The surface covered by the binder was a mostly helical stretch of a nucleotidyltransferase domain protein from Meiothermus, where leucine, isoleucine and tyrosine side chains lay among charged ones. The binder was a 66-residue miniprotein with two helices joined by a loop.

Target sequence: MATLAGETLESIVALIRERLSPLAIYLFGSQAEGQAQPGSDLDIAVLGSAPYDPWALFVLAQDLVVLQESQPEVDLVDLATAPPALRARVVTQGWRVYCANRLRCDLFEIRVLKEYAYLQEERRPILEDIQRRGRIYG

Starting binder: MEFTKEEQIEILREALETVVEEFDEILDEFPEDFDEEDYSEETRFEIRVLMGKYKLIIELLRELKQ

In silico complex, binder last:
């Protein structure tokens, strides 16, 4: 009971490639996690060589809505400017439906995961200090 | 001999840190404007193996925390 048919996905990918010439396209959220139902939002992440014009993304998202019979809301995210946690979620839990260059896509994913891991390490001393203060009573 | 849940989590966390360090080492070999023709199939395979290790460790950690 997929809400996104293969022909529709191909059309979505084709339009994004035409407008943005991306290095990669990901589905994430309910569509990628097998929880999609009729009318579910369509969460798409794109990666280019540089950040995209936000207006171009807005217009494309509206065109993607119209492309689909159910006209679900489309959230089109630029991975170049997305927050680190969102990038990590897309890379680990998303579905890479298009990749122009496997080596470059794989290196991007590694960079995302490394940067997210280091961000979590920066937070670790703060969390351990809080736990240490709580254990001072003992 | 089996490891406790807490020991398994610690082993996996240490393994994850090692993979992240290997990500750093790999990325140092790729300047921003690299030419992909300069890199062997062995290097490309190594990258895929590291990505696989990372994703497996994360999934195992997620399962243990449930």

Nothing was measured in a lab: every structure and every outcome here came from computational prediction.

At the start, the binder's first helix laid V20, F23, L27 and F30 along a strip running from target L103 to Y118, while D24 formed a salt bridge with target K114. The loop covered the L103 end, and M51 and Y54 of the second helix rested on target I110 and L113. Each round made one or more swaps in the parent, meaning the best design so far. All swaps were in the binder, and all residues numbered above 90 belong to the target.

Round 1 made the swap M51K, which was predicted to improve binding relative to the parent. Methionine had rested against target I110, whereas lysine lay along E109 and formed salt bridges with D106 and E109. Binder K55 also gained a hydrogen bond to the backbone of target V91. Pairing with the acidic side chains plausibly outweighed the cost of approaching the positive R96. M51K was carried forward.

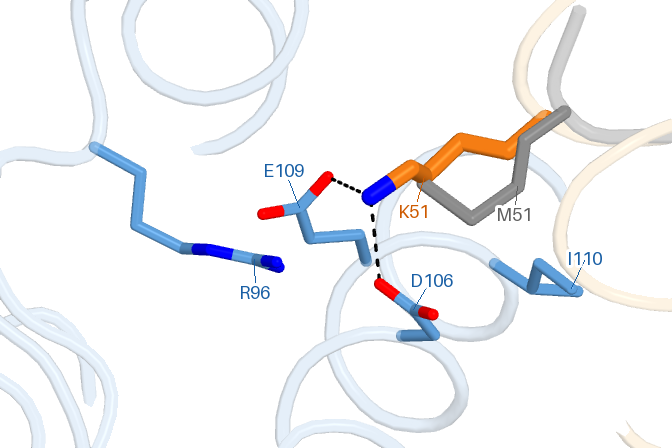
M51K beside target R96, D106, E109 and I110, with the old side chain in gray, the new one in orange and target residues in blue. The close-ups each come from a single predicted structure, whose polar contacts are dashed; the text follows the consensus of the predictions, so the two can differ.

For L27R, in round 2, the predicted verdict on binding was unfavorable. This first-helix leucine had fitted against target I110, R111 and K114. Arginine lost that packing and put a positive charge near K114, and the binder shifted. Lysine and arginine have greasy stems, so a basic patch can suit a leucine while repelling another base, as probably happened here. The parent stayed.

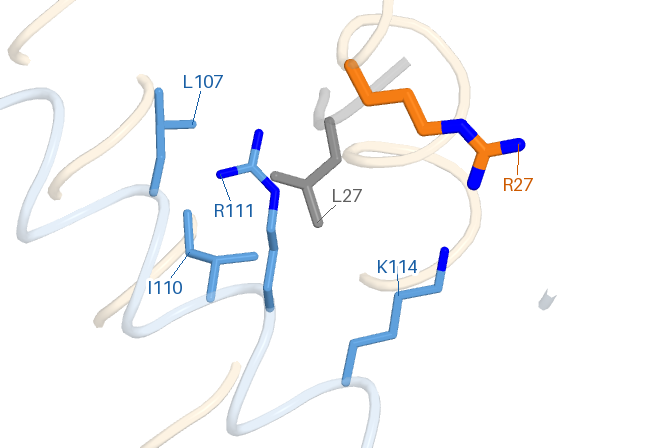
L27R with target L107, I110, R111 and K114.

Round 3 altered the binder by F34I+E36M+K51S, and its modelled grip loosened greatly. In the loop, isoleucine lost the hold F34 had on target L103, R104 and L107, while M36 reached L103 but gave up the salt bridge to R104. Serine at 51 only grazed I110 and L113, leaving D106 and E109 without the lysine. The binder also moved, and the loss could not be assigned to any one swap.

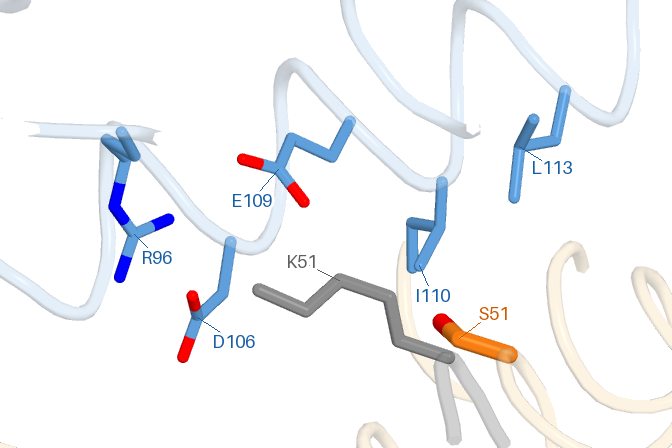
K51S with target R96, D106, E109, I110 and L113.

What D24E+F34M+K51N did in round 4 was to reduce predicted binding sharply. The variant could not be placed reliably on the target, so there were no new contacts to read. In the parent, D24 had paired with target K114, F34 had covered L103, R104 and L107, and K51 had paired with D106 and E109. Disturbing both helices and the loop together may have been too much.

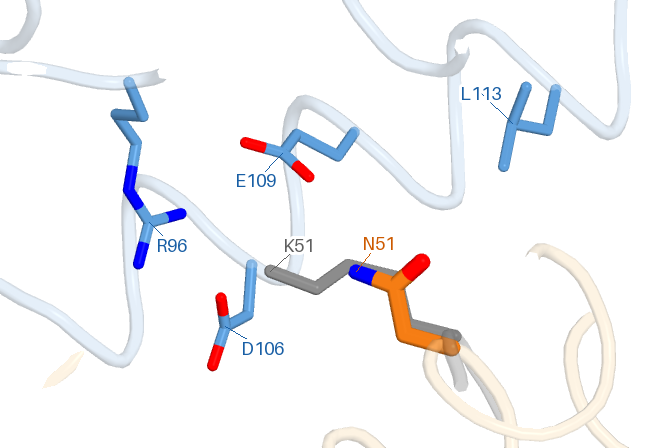
K51N, overlaid on the parent's pose, with target R96, D106, E109 and L113.

Round 5 brought F23Y+D24K+F34Y, and the computed verdict was strongly unfavorable. Again no dependable bound arrangement emerged. Each tyrosine added a hydroxyl to a packed ring, F23 having lain on target I110, L113 and K114, and F34 near L103. D24K put a positive charge where an acid had paired with K114. That reversal was a reasonable suspect, although it was not tested alone.

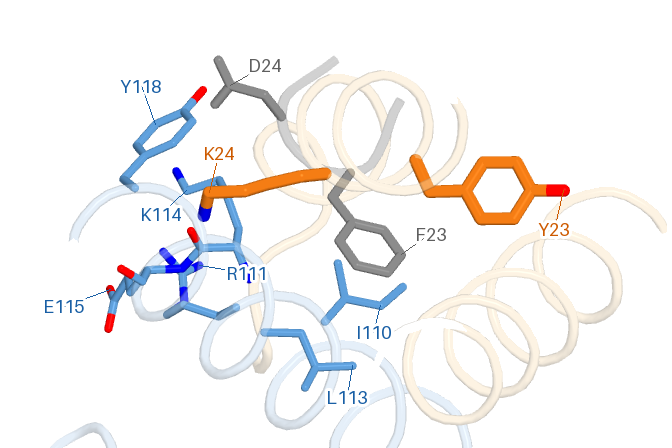
F23Y+D24K, overlaid on the parent's pose, with target I110, R111, L113, K114, E115 and Y118.

In round 6 the second helix was changed by R44Y+I58M+K65E, and the binder's predicted grip tightened. R44 had leaned on target L103, while tyrosine lay against R102. I58 had lacked a steady partner, but the longer methionine reached target Y116. Position 65 made no lasting contact in either form. The binder settled differently, bringing L16 onto target A117, I26 onto I110 and L27 onto L107.

Aromatic rings pack well against arginine, and methionine against aromatic rings, so either new pairing could have helped, as could the drop in positive charge. All three swaps entered the parent together.

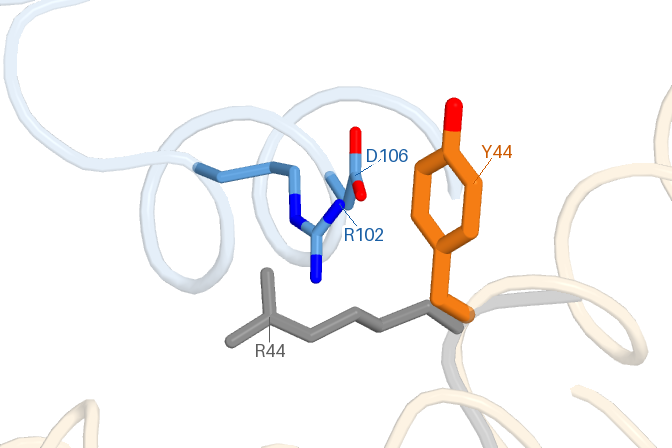
R44Y with target R102 and D106, the earlier binder overlaid on the new pose.

Relative to this new parent, V20F+Y44I+K51E in round 7 greatly reduced predicted binding. V20 had touched target Y118, whereas the bulkier phenylalanine met A117 in a shifted pose. Isoleucine at 44 still rested on R102. Glutamate at 51 replaced the salt bridge to E109 with a negative charge close to both D106 and E109. Repulsion there was a likely contributor, though the other swaps may have shared the blame.

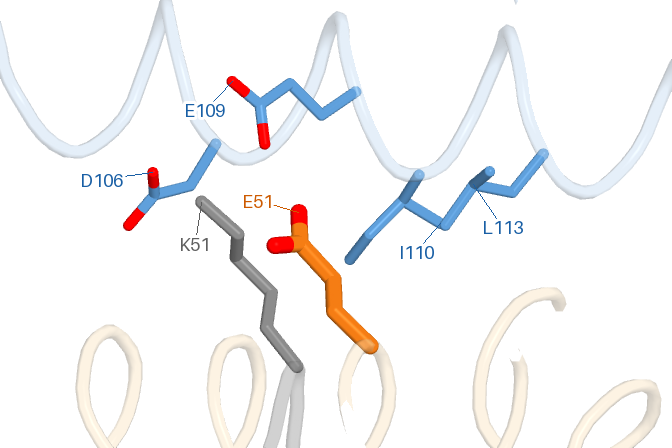
K51E with target D106, E109, I110 and L113.

For F30Y+D33N+Y39D, in round 8, the modelled verdict was neutral. Tyrosine at 30 kept the ring's contacts with target L103 and L107, and loop position 33 stayed off the interface. Aspartate at 39 retained L103 but lost the tyrosine's packing on R102 and D106 and its hydrogen bond to D106. A new salt bridge from binder E36 to target R104 may have compensated. The parent was retained.

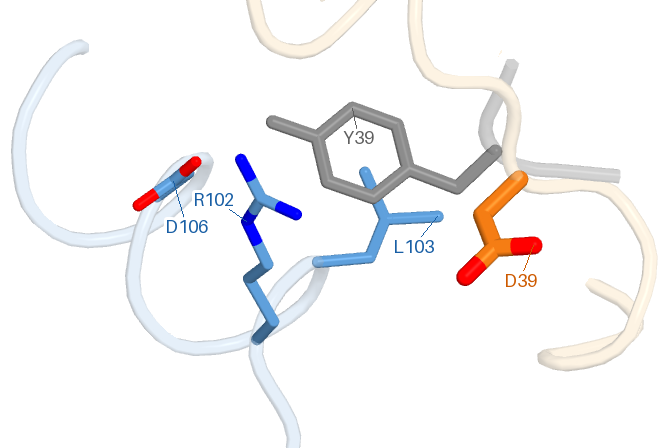
Y39D with target R102, L103 and D106.

Round 9 introduced D33K+Y39N+E41D, and the expected grip loosened. Residue 33 still had no steady partner, and the shorter acid at 41 kept its salt bridge to target R102. N39 held only L103, as D39 had, so losing the tyrosine did not by itself explain the result. This time binder E36 also lost its hydrogen bond to target N101, and L16 left A117. Those losses or the added positive charge may have mattered.

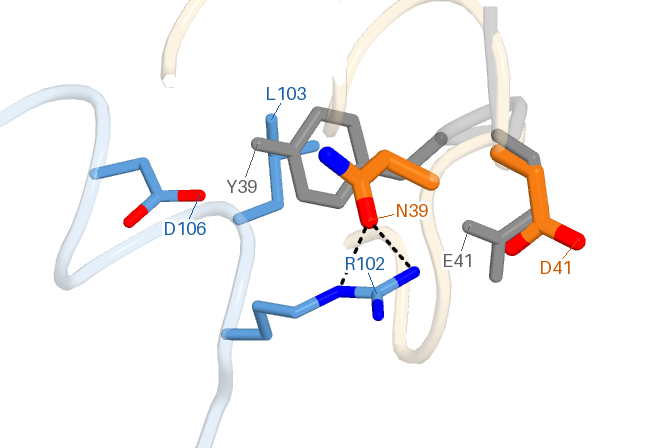
Y39N+E41D with target R102, L103 and D106.

The effect of F23R+E36D+Y54I in round 10 was a steep fall in predicted binding. No trustworthy pose was found. In the parent, F23 had covered target I110 and L113, E36 had hydrogen-bonded to N101 and the R102 backbone, and Y54 had lain on L113 and A117. The swaps thus removed both aromatic rings from L113 and shortened a loop acid, and their effects could not be separated here.

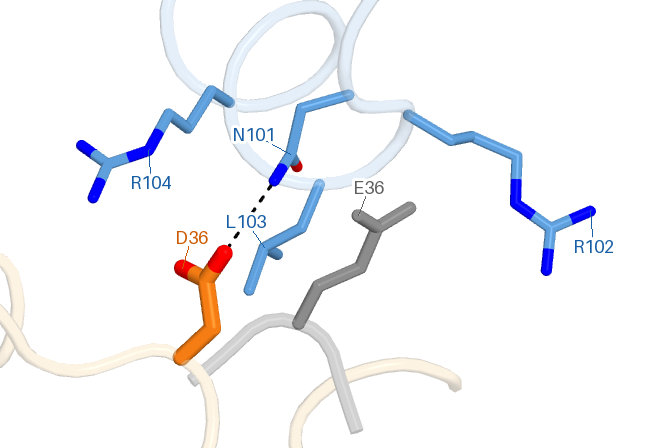
E36D with target N101, R102, L103 and R104.

On F23E+D24N+E65D, in round 11, the computed verdict was heavily unfavorable. Glutamate at 23 abandoned target I110 and L113 for a salt bridge with K114, while N24 lost the aspartate's links to K114 and Y118. The binder shifted, and I26 and L27 came off I110. D65 gained a salt bridge to target R124, but the new charge pairs apparently could not make up for what had been lost.

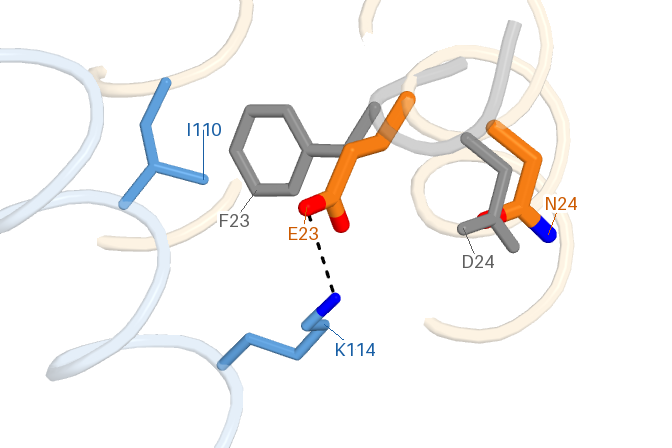
F23E+D24N with target I110 and K114, the earlier binder overlaid on the new pose.

Round 12 changed the binder by F23R alone, and its predicted hold weakened drastically. The phenylalanine had sat on target I110 and L113, and with arginine there the binder had no reliable placement. This swap was therefore enough to cause a loss like that of round 10, which left the costs of E36D and Y54I unknown. Together with F23E, it suggested that this hydrophobic spot accepted neither sign of charge.

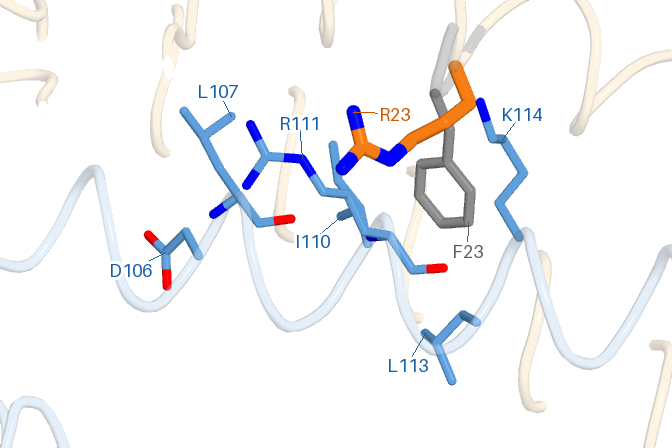
F23R, overlaid on the parent's pose, with target D106, L107, I110, R111, L113 and K114.

M1S, in round 13, did essentially nothing to predicted binding. Neither methionine nor serine at the binder's N-terminus stayed in touch with the target. Elsewhere, binder R48 gained a salt bridge to target D106 while approaching the like charge of R96, a reminder that modelled contacts can change without changing the outcome. The swap was not kept.

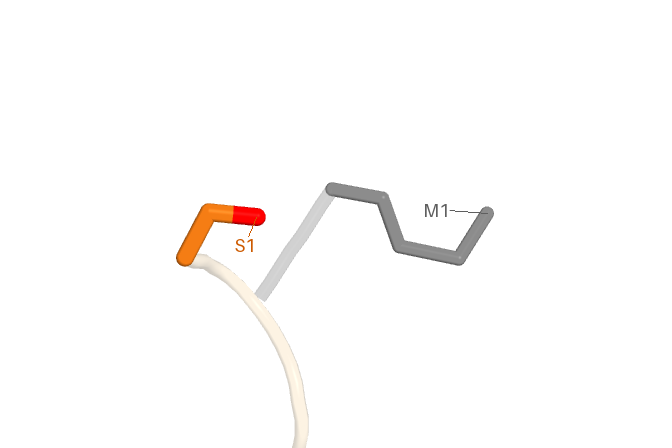
M1S, the earlier binder overlaid on the new pose, with no target residue near enough to draw.

For D24S+Y54M+E65D, in round 14, the prediction was unfavorable for binding. Serine at 24 hydrogen-bonded to target K114 but lost the salt bridge and the bond to Y118. Methionine at 54 still touched L113, without the tyrosine's hydrogen bond to that backbone or its contact with A117. Position 65 remained free. The thinner contacts at 24 and 54 probably accounted for the decline, in unknown shares.

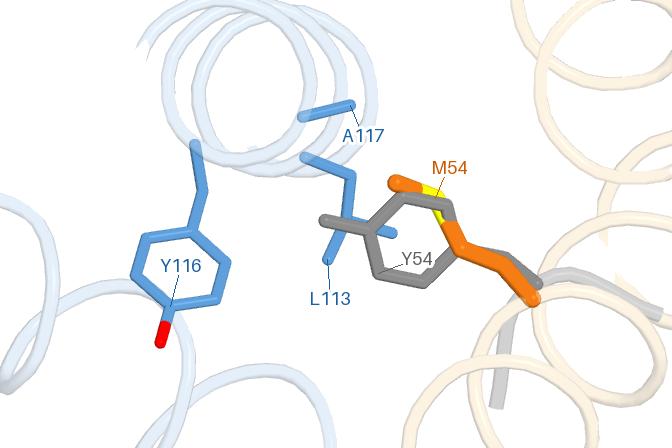
Y54M with target L113, Y116 and A117.

In round 15 the binder received F23Y+E36R+K55E, and its modelled grip slackened. Tyrosine at 23 preserved the packing on target I110 and L113, and residue 55 stayed against T92 despite its reversed charge. Arginine at 36 merely brushed L103, having lost the glutamate's hydrogen bonds to N101 and the R102 backbone. That was the clearest local loss, and a base seemed ill suited to a site near target R102 and R104.

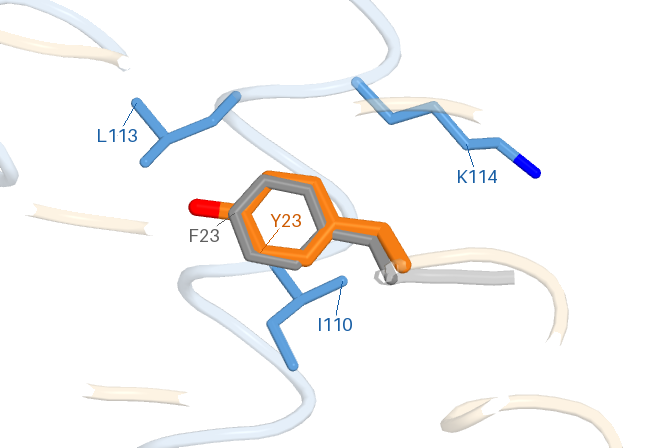
F23Y with target I110, L113 and K114.

Round 16 tried E32D, which left predicted binding about where it was. This loop position had no steady contact with the target before or after. Shortening the side chain by one carbon while keeping its charge presumably changed little that the target could sense, and the parent stood.

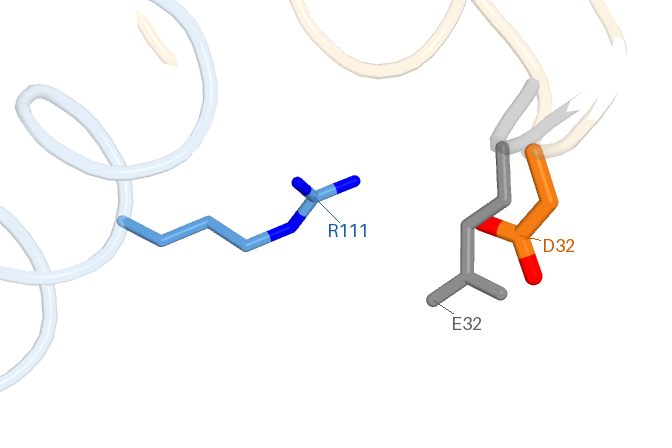
E32D with target R111, the earlier binder overlaid on the new pose.

With F23Y+E41D+K51N, in round 17, the computed verdict was neutral. Y23 kept the ring on target I110 and L113 and added K114. The shorter D41 and N51 only skimmed the target, losing their salt bridges to R102 and E109 respectively. Those bridges were thus dispensable in this combination, perhaps because the tyrosine offset them. The result also cautioned against blaming K51N alone for round 4, or F23Y alone for rounds 5 and 15. None of the swaps was adopted.

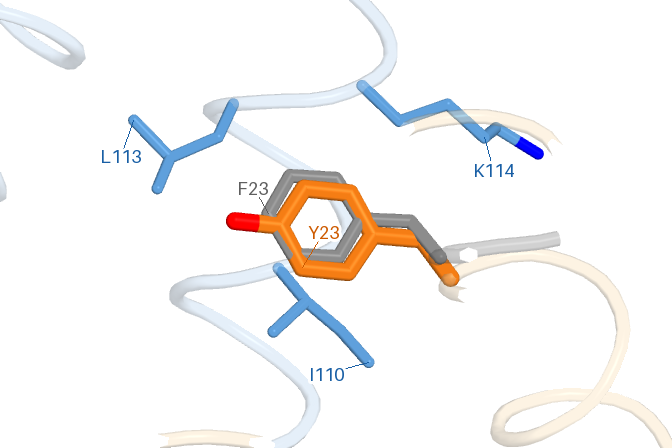
F23Y beside target I110, L113 and K114.

Round 18 altered the binder by L16H+I26F+E65Q, and its predicted grip loosened markedly. Histidine kept the leucine's contact with target A117 and added hydrogen bonds to Q120 and E121. F26 stayed on I110, and Q65 made no steady contact. These local contacts did not explain the drop. Elsewhere, binder Y39 came off target D106, Y54 lost its bond to the L113 backbone and M58 left Y116, so bulkier first-helix residues may have disturbed the wider fit.

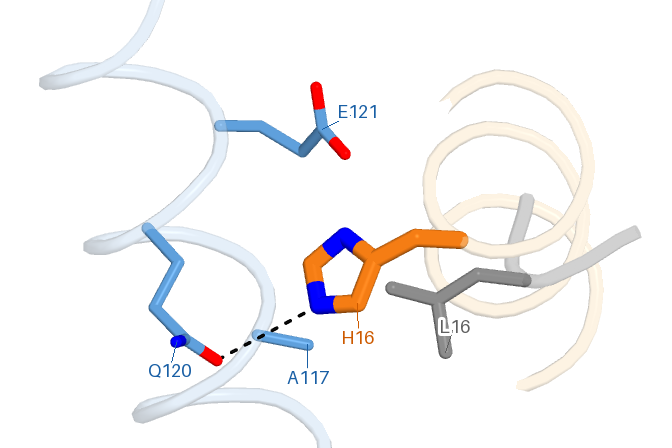
L16H with target A117, Q120 and E121.

What K5R+R13Y+P31N did in round 19 was to improve predicted binding. On the first helix, R13 had lain against target R124, positive beside positive. Tyrosine removed that pairing and spread across Q120, E121 and R124. Positions 5 and 31 had no steady target contact in either form. Binder R48 gained a salt bridge to target D106, though it also neared R96, and E36 traded its hydrogen bond to N101 for one to the L103 backbone. R13Y was the likeliest source of the gain but was never isolated. All three swaps were kept.

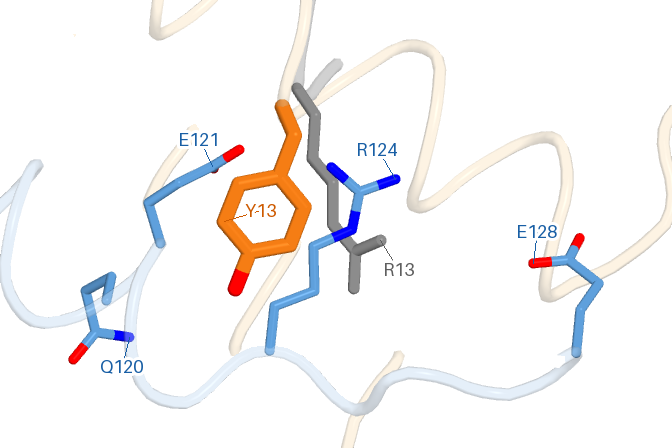
R13Y with target Q120, E121, R124 and E128.

That variant was the best overall. It carried K5R+R13Y+P31N+R44Y+M51K+I58M+K65E, had a confidently modelled interface, and was predicted to bind far better than the starting design.

Final binder: MEFTREEQIEILYEALETVVEEFDEILDEFNEDFDEEDYSEETYFEIRVLKGKYKLIMELLRELEQ

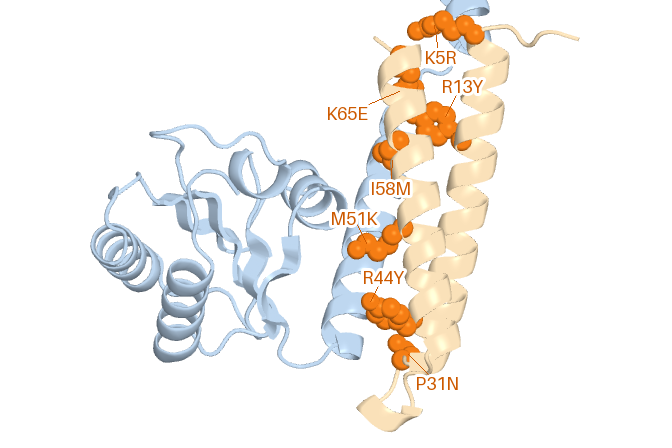
The whole final complex, with the target in pale blue, the binder in pale orange and side chains that differ from the start as orange spheres.

Taken together, the predictions favored a hydrophobic first-helix face, with binder L16, V20, F23, I26, L27 and F30 covering the target from L103 to Y118. Position 23 called for an aromatic ring, either phenylalanine or, in one combination, tyrosine, and position 27 did better with leucine than arginine. Beside that face, the best designs kept D24 against target K114, E36 in the loop and Y54 on target L113, although those positions were only ever changed alongside others.

Around this core, the predictions favored lysine at 51 near target D106 and E109, with asparagine tolerated in one setting. They also favored combinations that put large uncharged side chains at the edges: Y13 by target R124, Y44 on R102 and M58 on Y116. Swaps at binder positions 1 and 32 made little difference. The changes to avoid were a charge at 23 or arginine at 27 and, on the evidence of combined swaps, an acid at 51, a base at 24 or 36, and extra bulk at 16, 20 and 26.